# Side chains at the interface of a minibinder and ALG13

The target was the UDP-N-acetylglucosamine transferase subunit ALG13 from Pulicidae.

Target sequence: MSTIFMTVGTTSFDDAVSAVLKEDVIEIFKESGFKHMIIQVGNTKLNLDSSITYPGFNISCYKFKNSIQDDILKADFVISHAGAGSCIEVLNAKKPLLVVVNEKLMGNHQMELANTLANLGCLRYCTISNIKEVLRMDFTLLNSPPEKNTDRFVKYLNGVMGF

Starting binder sequence: GKSKLQILKEKVRMVVDLTEDKEHKKKLQDILAFANKIPDDEKITEDQLAEVVRMHVDILESPGGDAMYILIMGIMQKVFNDNA

Computed backbone of the complex, before any changes:
């Protein structure tokens, strides 16, 4: 494992970006064997250099690209905001995923989706306050997301509707 | 409590809101429009449910259907379990 990709989506999540730039979090990444982090920072108000170097670990930042798919595919670990599209894209690429939930934003559906996927063992989620504790967990223990099974979907929907 | 039809409408609405792909979103909006023609106090018929199922299967078998399966199944299980 070498590279972390972090994405905050099309707006911003400066609290989460600031959290992963703290020295104690960088040390956790290094202890886990990572050497590089790429951060898609969105429409950030932080004054960030495009490249930040720590001993044994370096970070590059960008605001937007046409697609984050290449950065997901290059990553060995992904940190994402709770956007459903980003989470599903990461899981579909079979990458270990940590979701950082923004408690300040409306989005009960986003938290419920993240919690549902976490209960299936497909990702872990955290808040900024407990990110260090969750980062120390073993992400190699995550399950693959369920493979598409159209017959299972049909049986499930008919069953819950009473047919 | 909510009826099974109300729960189904809620599930489809949530999936529409969470879907960014325009083509998938349009197909989901069509499912929601079909379901909304059925009053909340009526029971969905077998033929109506079969059409709802068929419209979902069309999405699941289209390009990007693997990703849509994760979203649709995840939300459906959540919504129906919460209202069980």

Every structure and outcome described here came from a computed prediction of the interface, and none was measured in a laboratory.

## The binder's fourth helix and the target's loop

When introduced into the starting binder, Ile70 to Val impaired predicted binding. In the binder's fourth helix, Ile70 had rested against target Ile88 and Pro145. Valine, one carbon smaller, kept the contact with Ile88 but no longer reached Pro145. Although binder Leu18 picked up target Leu113, the shorter reach probably mattered more. The starting sequence remained the working design.

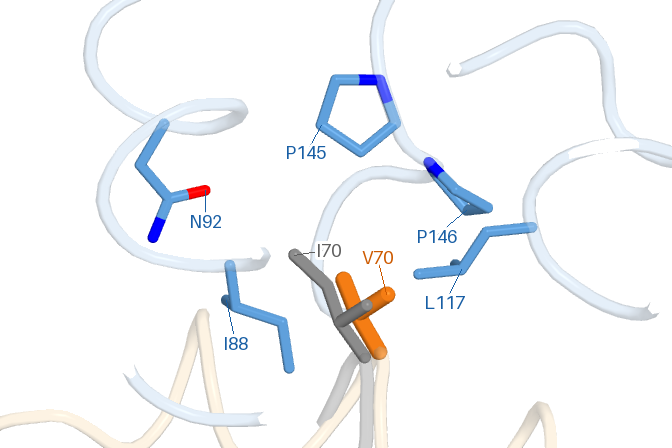
Binder Ile70 to Val, with the old side chain gray, the new one orange, and target residues including Ile88 and Pro145 blue. Here and below, any dashes link polar atoms that lie close in one sampled model; the text follows the consensus of the predictions, so the two can differ.

Tyr69 to Asp, compared with the working design, was predicted to reduce affinity. The tyrosine had lain along the target's loop at Glu147, Lys148 and Asn149. Of these, aspartate kept only Lys148, while forming a salt bridge with target Arg152. Neither that charge pair nor new contacts from binder Lys4 and Leu71 appeared to make up for the broad surface of the ring, so the mutant was set aside.

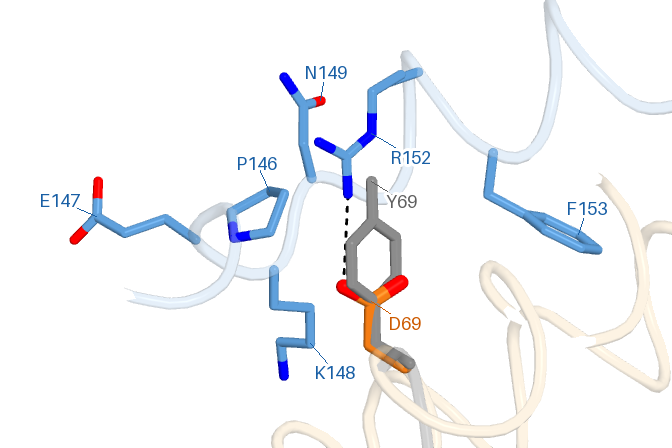
Binder Tyr69 to Asp, shown with target Glu147, Lys148, Asn149 and Arg152.

The mutant combining Val57 to Ile with Tyr69 to Arg was a weaker predicted binder than the working design. Position 57, in the binder's third helix, touched target Thr150 with either side chain. Arg69 hydrogen-bonded to target Asn92 and the backbone of Pro146, but gave up Asn149. Nearby, binder Leu60, Glu61 and Asp66 lost their respective interactions with target Phe153, Thr150 and Lys148. Those losses may have outweighed the new bonds, although the two replacements could not be judged separately. Neither was kept.

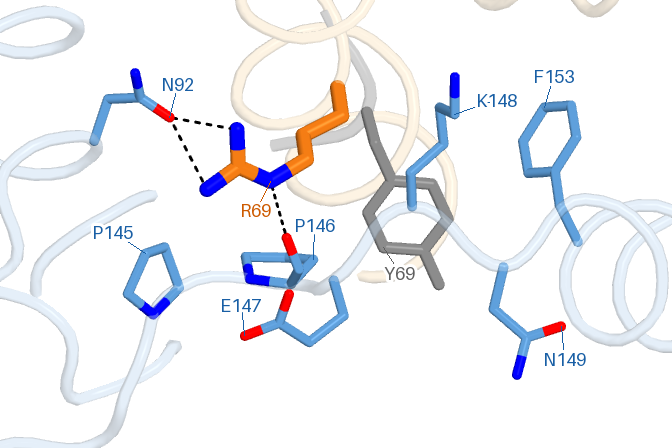
Binder Tyr69 to Arg, shown with target Asn92, Phe153 and the loop from Pro145 to Asn149.

## The binder's first helix and target His109

As a result of Leu18 to Arg together with Glu46 to Tyr, predicted affinity fell. Leu18, in the binder's first helix, had nestled against target Ala84 and His109. Arginine retained His109 and formed a salt bridge with target Glu112, but left Ala84, and binder Met14 lost its hold on His109. In the third helix, Tyr46 met target Phe163 as the glutamate had. Disturbed packing around His109 was a plausible cause, though the pairing left this unproven, and both replacements were dropped.

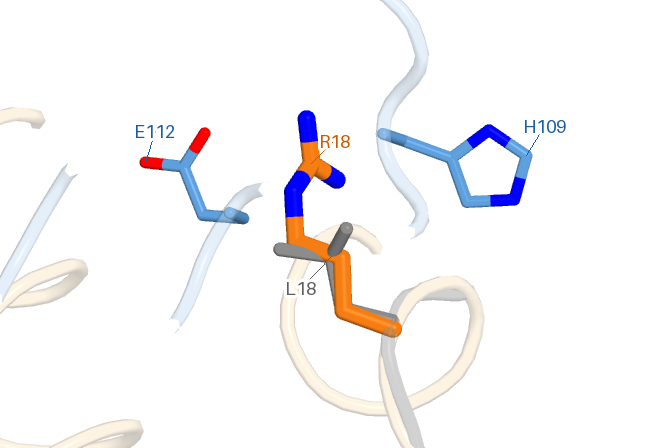
Binder Leu18 to Arg near target His109 and Glu112, with the old binder laid onto the new pose.

Introducing Met14 to Tyr impaired binding in the prediction. Like methionine, the tyrosine lay against target His109, and it added a hydrogen bond to that residue. However, binder Leu18 lost its own contact with His109. The rigid ring may have crowded out a neighbor that flexible methionine had accommodated, and the working design kept Met14.

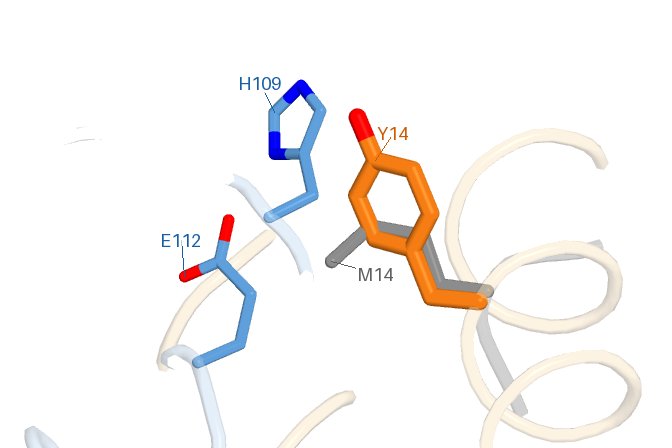
Binder Met14 to Tyr beside target His109 and Glu112.

## Around target Lys148 and Phe163

Relative to the working design, Gly65 to Ser was predicted to lower affinity. This glycine in the binder's fourth helix had only grazed target Lys148, whereas serine hydrogen-bonded to it. Binder Leu60 and Glu61 also gained packing against target Thr150. These added contacts did not explain the decline, and the replacement was not kept.

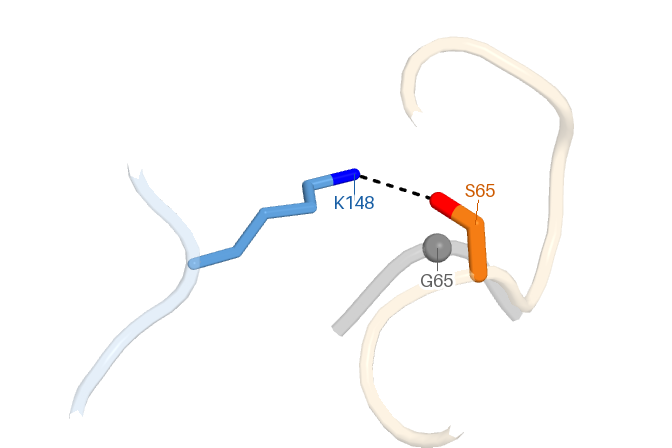
Binder Gly65 to Ser beside target Lys148.

The Leu60 to Met mutant was modelled as a weaker binder than the working design. From the third helix, Leu60 had pressed on target Phe153 and shared a backbone hydrogen bond with target Lys148. Methionine preserved both and also reached target Thr150, so the contacts offered no clear reason. One possibility was the greater cost of holding a flexible, unbranched side chain in place. Leucine stayed.

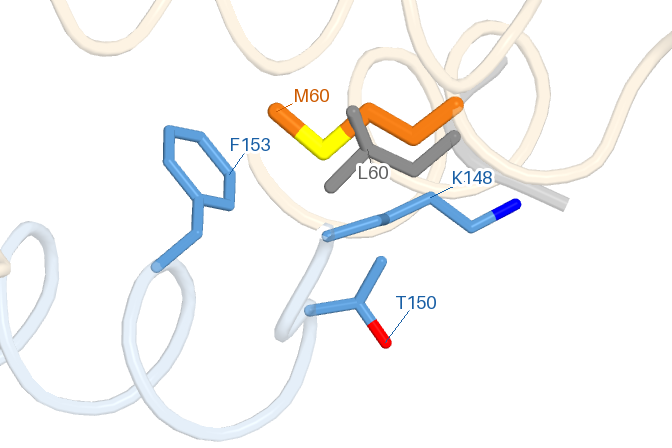
Binder Leu60 to Met among target Lys148, Thr150 and Phe153.

With Glu46 to Arg, predicted affinity was neither appreciably gained nor lost. Both side chains leaned on Phe163 at the end of the target chain. Since reversing the charge made little difference, this contact probably relied on the carbon stem that the two residues share. The working design retained Glu46.

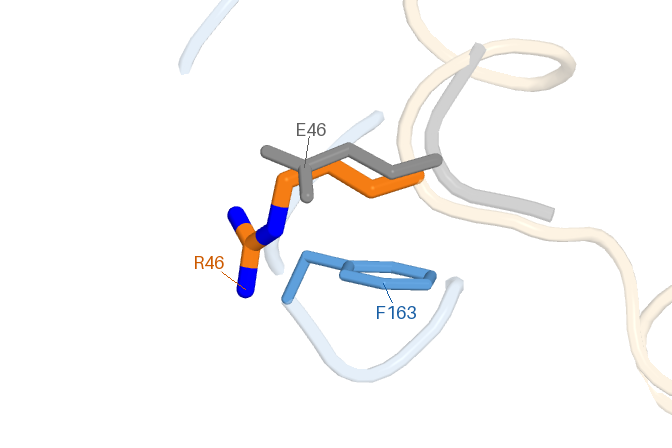
Binder Glu46 to Arg next to target Phe163.

When placed in the binder, Gly65 to Asp impaired computed binding. A negative charge might have paired with target Lys148, but the aspartate scarcely touched it, and binder Asp66 lost its salt bridge to that lysine. The adjacent acids may have interfered with each other. Because neutral serine had also fared worse, a broader inference was that this position preferred glycine's small size or backbone freedom. Gly65 was retained.

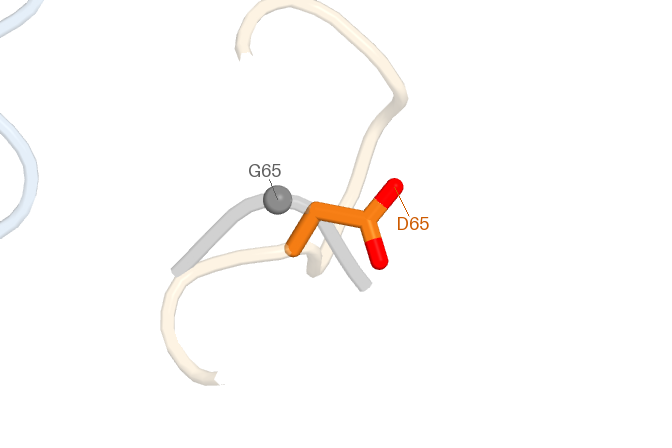
Binder Gly65 to Asp, with no target residue close enough to be drawn.

Ile70 to Gln was predicted to reduce affinity compared with the working design. Glutamine made a hydrogen bond to the backbone of target Pro146 but abandoned the nonpolar contacts with target Ile88 and Pro145. A new salt bridge between binder Lys78 and target Glu112 did not rescue the mutant, which was discarded. Together with the valine result, this suggested that position 70 needed both hydrophobic character and sufficient reach.

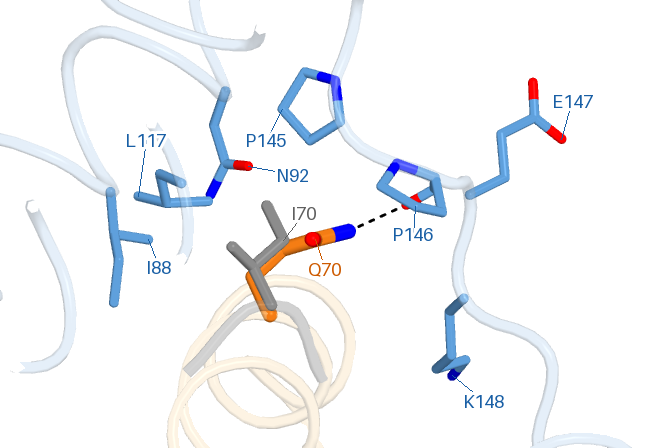
Binder Ile70 to Gln, with target residues including Ile88, Pro145 and Pro146.

## The target helix bearing Phe153

The mutant carrying Leu5 to Gly and Ile72 to Thr was about equal to the working design in predicted binding. Position 5, in the first helix, hardly met target Met161 before or after. In the fourth helix, threonine, branched like isoleucine, maintained the contact with target Phe153. Binder Met76 exchanged its packing on target Phe153 and Leu157 for a backbone hydrogen bond with target Tyr156. The smaller residues seemed tolerated as a pair, but were not carried forward.

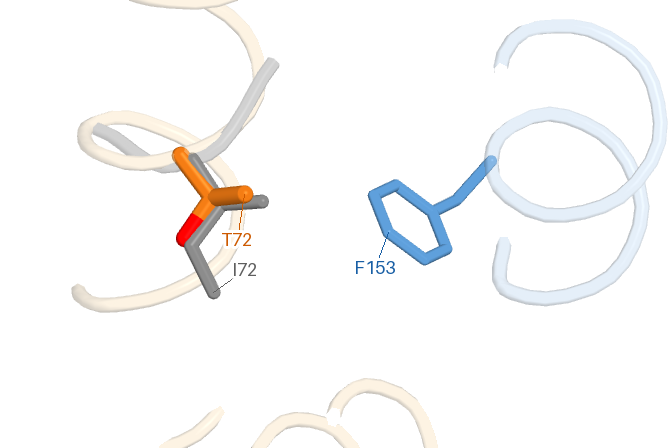
Binder Ile72 to Thr against target Phe153.

As a result of His56 to Leu, predicted affinity rose. Both residues, in the binder's third helix, sat against target Phe153. Leucine probably suited that nonpolar ring better, since histidine has nitrogens that are costly to bury without hydrogen-bond partners. Contacts also shifted along the fourth helix: binder Ile70 gained target Asn92 and binder Leu71 gained target Ile88, while binder Met76 ceased packing against target Phe153, Tyr156 and Leu157. This mutant became the working design.

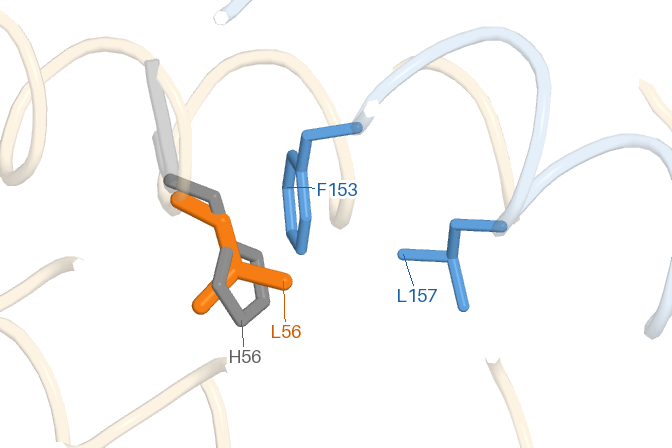
Binder His56 to Leu, shown with target Phe153 and Leu157.

When introduced into this new working design, Leu49 to Asn and Met76 to Phe had essentially no effect on predicted binding. Leu49, in the third helix, had touched target Asn158, Met161 and Phe163. Asparagine hydrogen-bonded to the first and stayed against the others. Where Met76 had only brushed target Tyr156, Phe76 made a backbone hydrogen bond with it and reached target Leu157. The replacements could have been individually neutral or have offset each other, and neither was adopted.

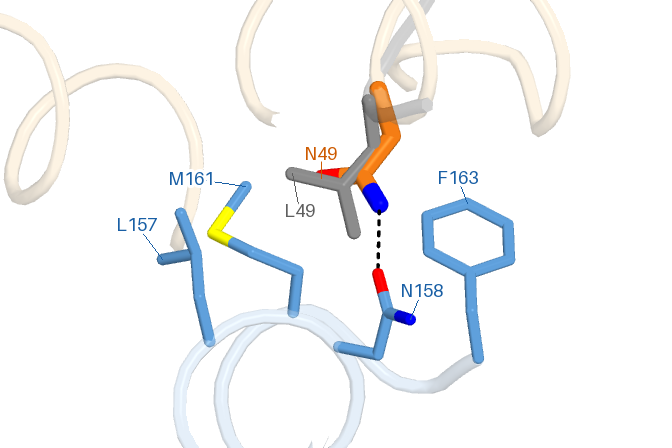
Binder Leu49 to Asn among target Leu157, Asn158, Met161 and Phe163.

## The target's His109 helix and Lys148 loop

Leu18 to Lys, compared with the working design, was predicted to reduce affinity sharply. In this background, leucine had fitted against target Ala84, His109 and Gln110, all of which lysine only skimmed. The hydrogen bond from binder Asp17 to target His109 disappeared, as did that from binder Glu61 to target Thr150. The site appeared to favor a compact hydrophobic residue over a long charged one, consistent with the earlier mutant containing Arg18. Leu18 stayed.

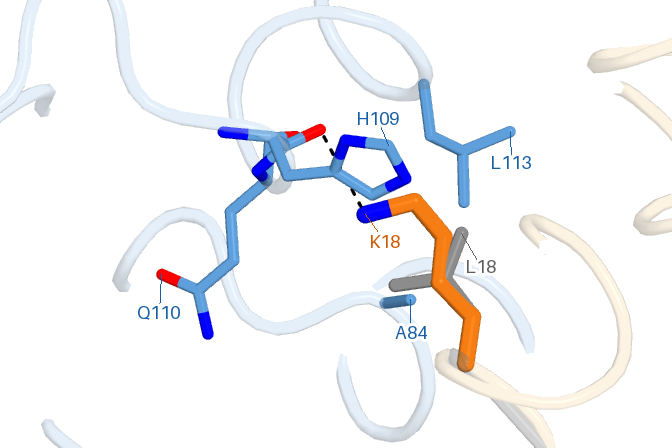
Binder Leu18 to Lys, shown with target Ala84, His109, Gln110 and Leu113.

The Tyr69 to Lys mutant was a far weaker predicted binder than the working design. Tyrosine had covered the target's loop from Pro146 to Asn149. With lysine, the binder could not be placed reliably on the target, so no new contacts could be interpreted. Every mutant with a charged residue at position 69 had fallen behind, suggesting that the loop was best served by the flat aromatic ring, which was retained.

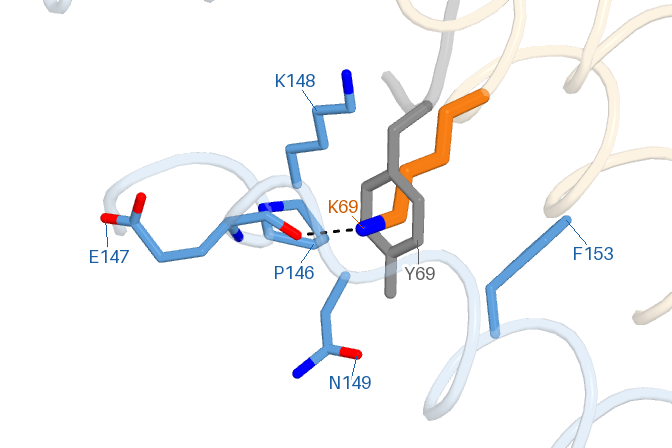
Binder Tyr69 to Lys, shown with target Phe153 and the loop from Pro146 to Asn149.

As a result of Lys11 to Ala together with Gly74 to Thr, predicted affinity increased greatly. In the first helix, Lys11 had formed a salt bridge with target Glu112, whereas alanine made no lasting contact. In the fourth helix, Gly74 had offered only a backbone hydrogen bond to target Thr116, and threonine now fitted against target Leu113, Thr116 and Leu117. Binder Ala67 also gained target Ile88 and Asn92, and binder Glu61 formed a salt bridge with target Lys148. Threonine may have filled a largely nonpolar gap, but removing the lysine may also have let the helices settle, and neither replacement was tested alone. Both were carried forward.

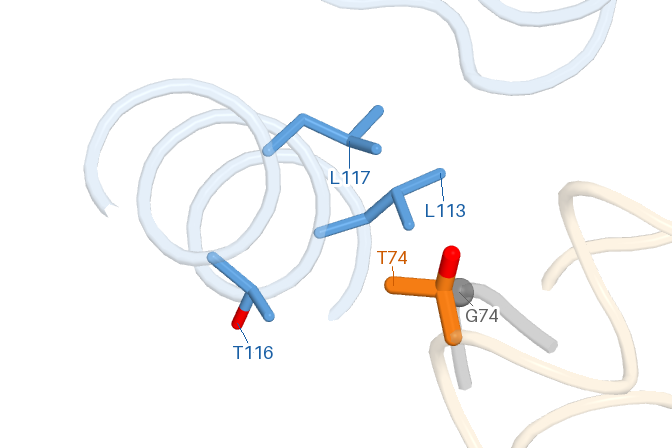
Binder Gly74 to Thr against target Leu113, Thr116 and Leu117.

## The interface as a whole

The best design overall combined Lys11 to Ala, His56 to Leu and Gly74 to Thr. It was predicted to bind far better than the starting binder, and its interface was modelled with confidence.

Final binder sequence: GKSKLQILKEAVRMVVDLTEDKEHKKKLQDILAFANKIPDDEKITEDQLAEVVRMLVDILESPGGDAMYILIMTIMQKVFNDNA

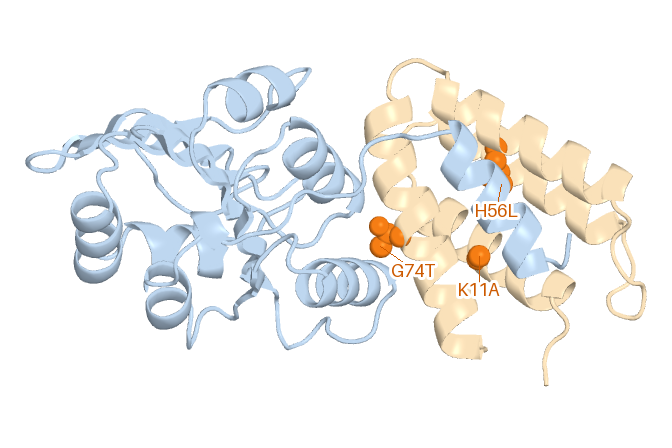
The whole final complex, with the target pale blue, the binder pale orange, and side chains that differ from the start as orange spheres.

The predictions favored close, mostly nonpolar packing. Binder Leu56 and Leu60 suited target Phe153, and binder Leu18 and Met14 suited the patch around target His109. Along the target's loop, the preferred binder residues were aromatic Tyr69 and hydrophobic Ile70, with glycine at 65 and with Glu61 and Asp66 pairing with target Lys148. A small branched threonine at binder position 74, facing target Leu113 and Leu117, was favored in combination with alanine at 11. Binder position 46 tolerated a charge reversal, while positions 5, 49, 72 and 76 accepted the paired replacements tried.

The predictions argued against charged residues at binder positions 18 and 69, a shorter or polar residue at 70, tyrosine at 14, methionine at 60, and serine or aspartate at 65. On this target, they generally favored preserving well-fitted packing over trading it for a new hydrogen bond or salt bridge.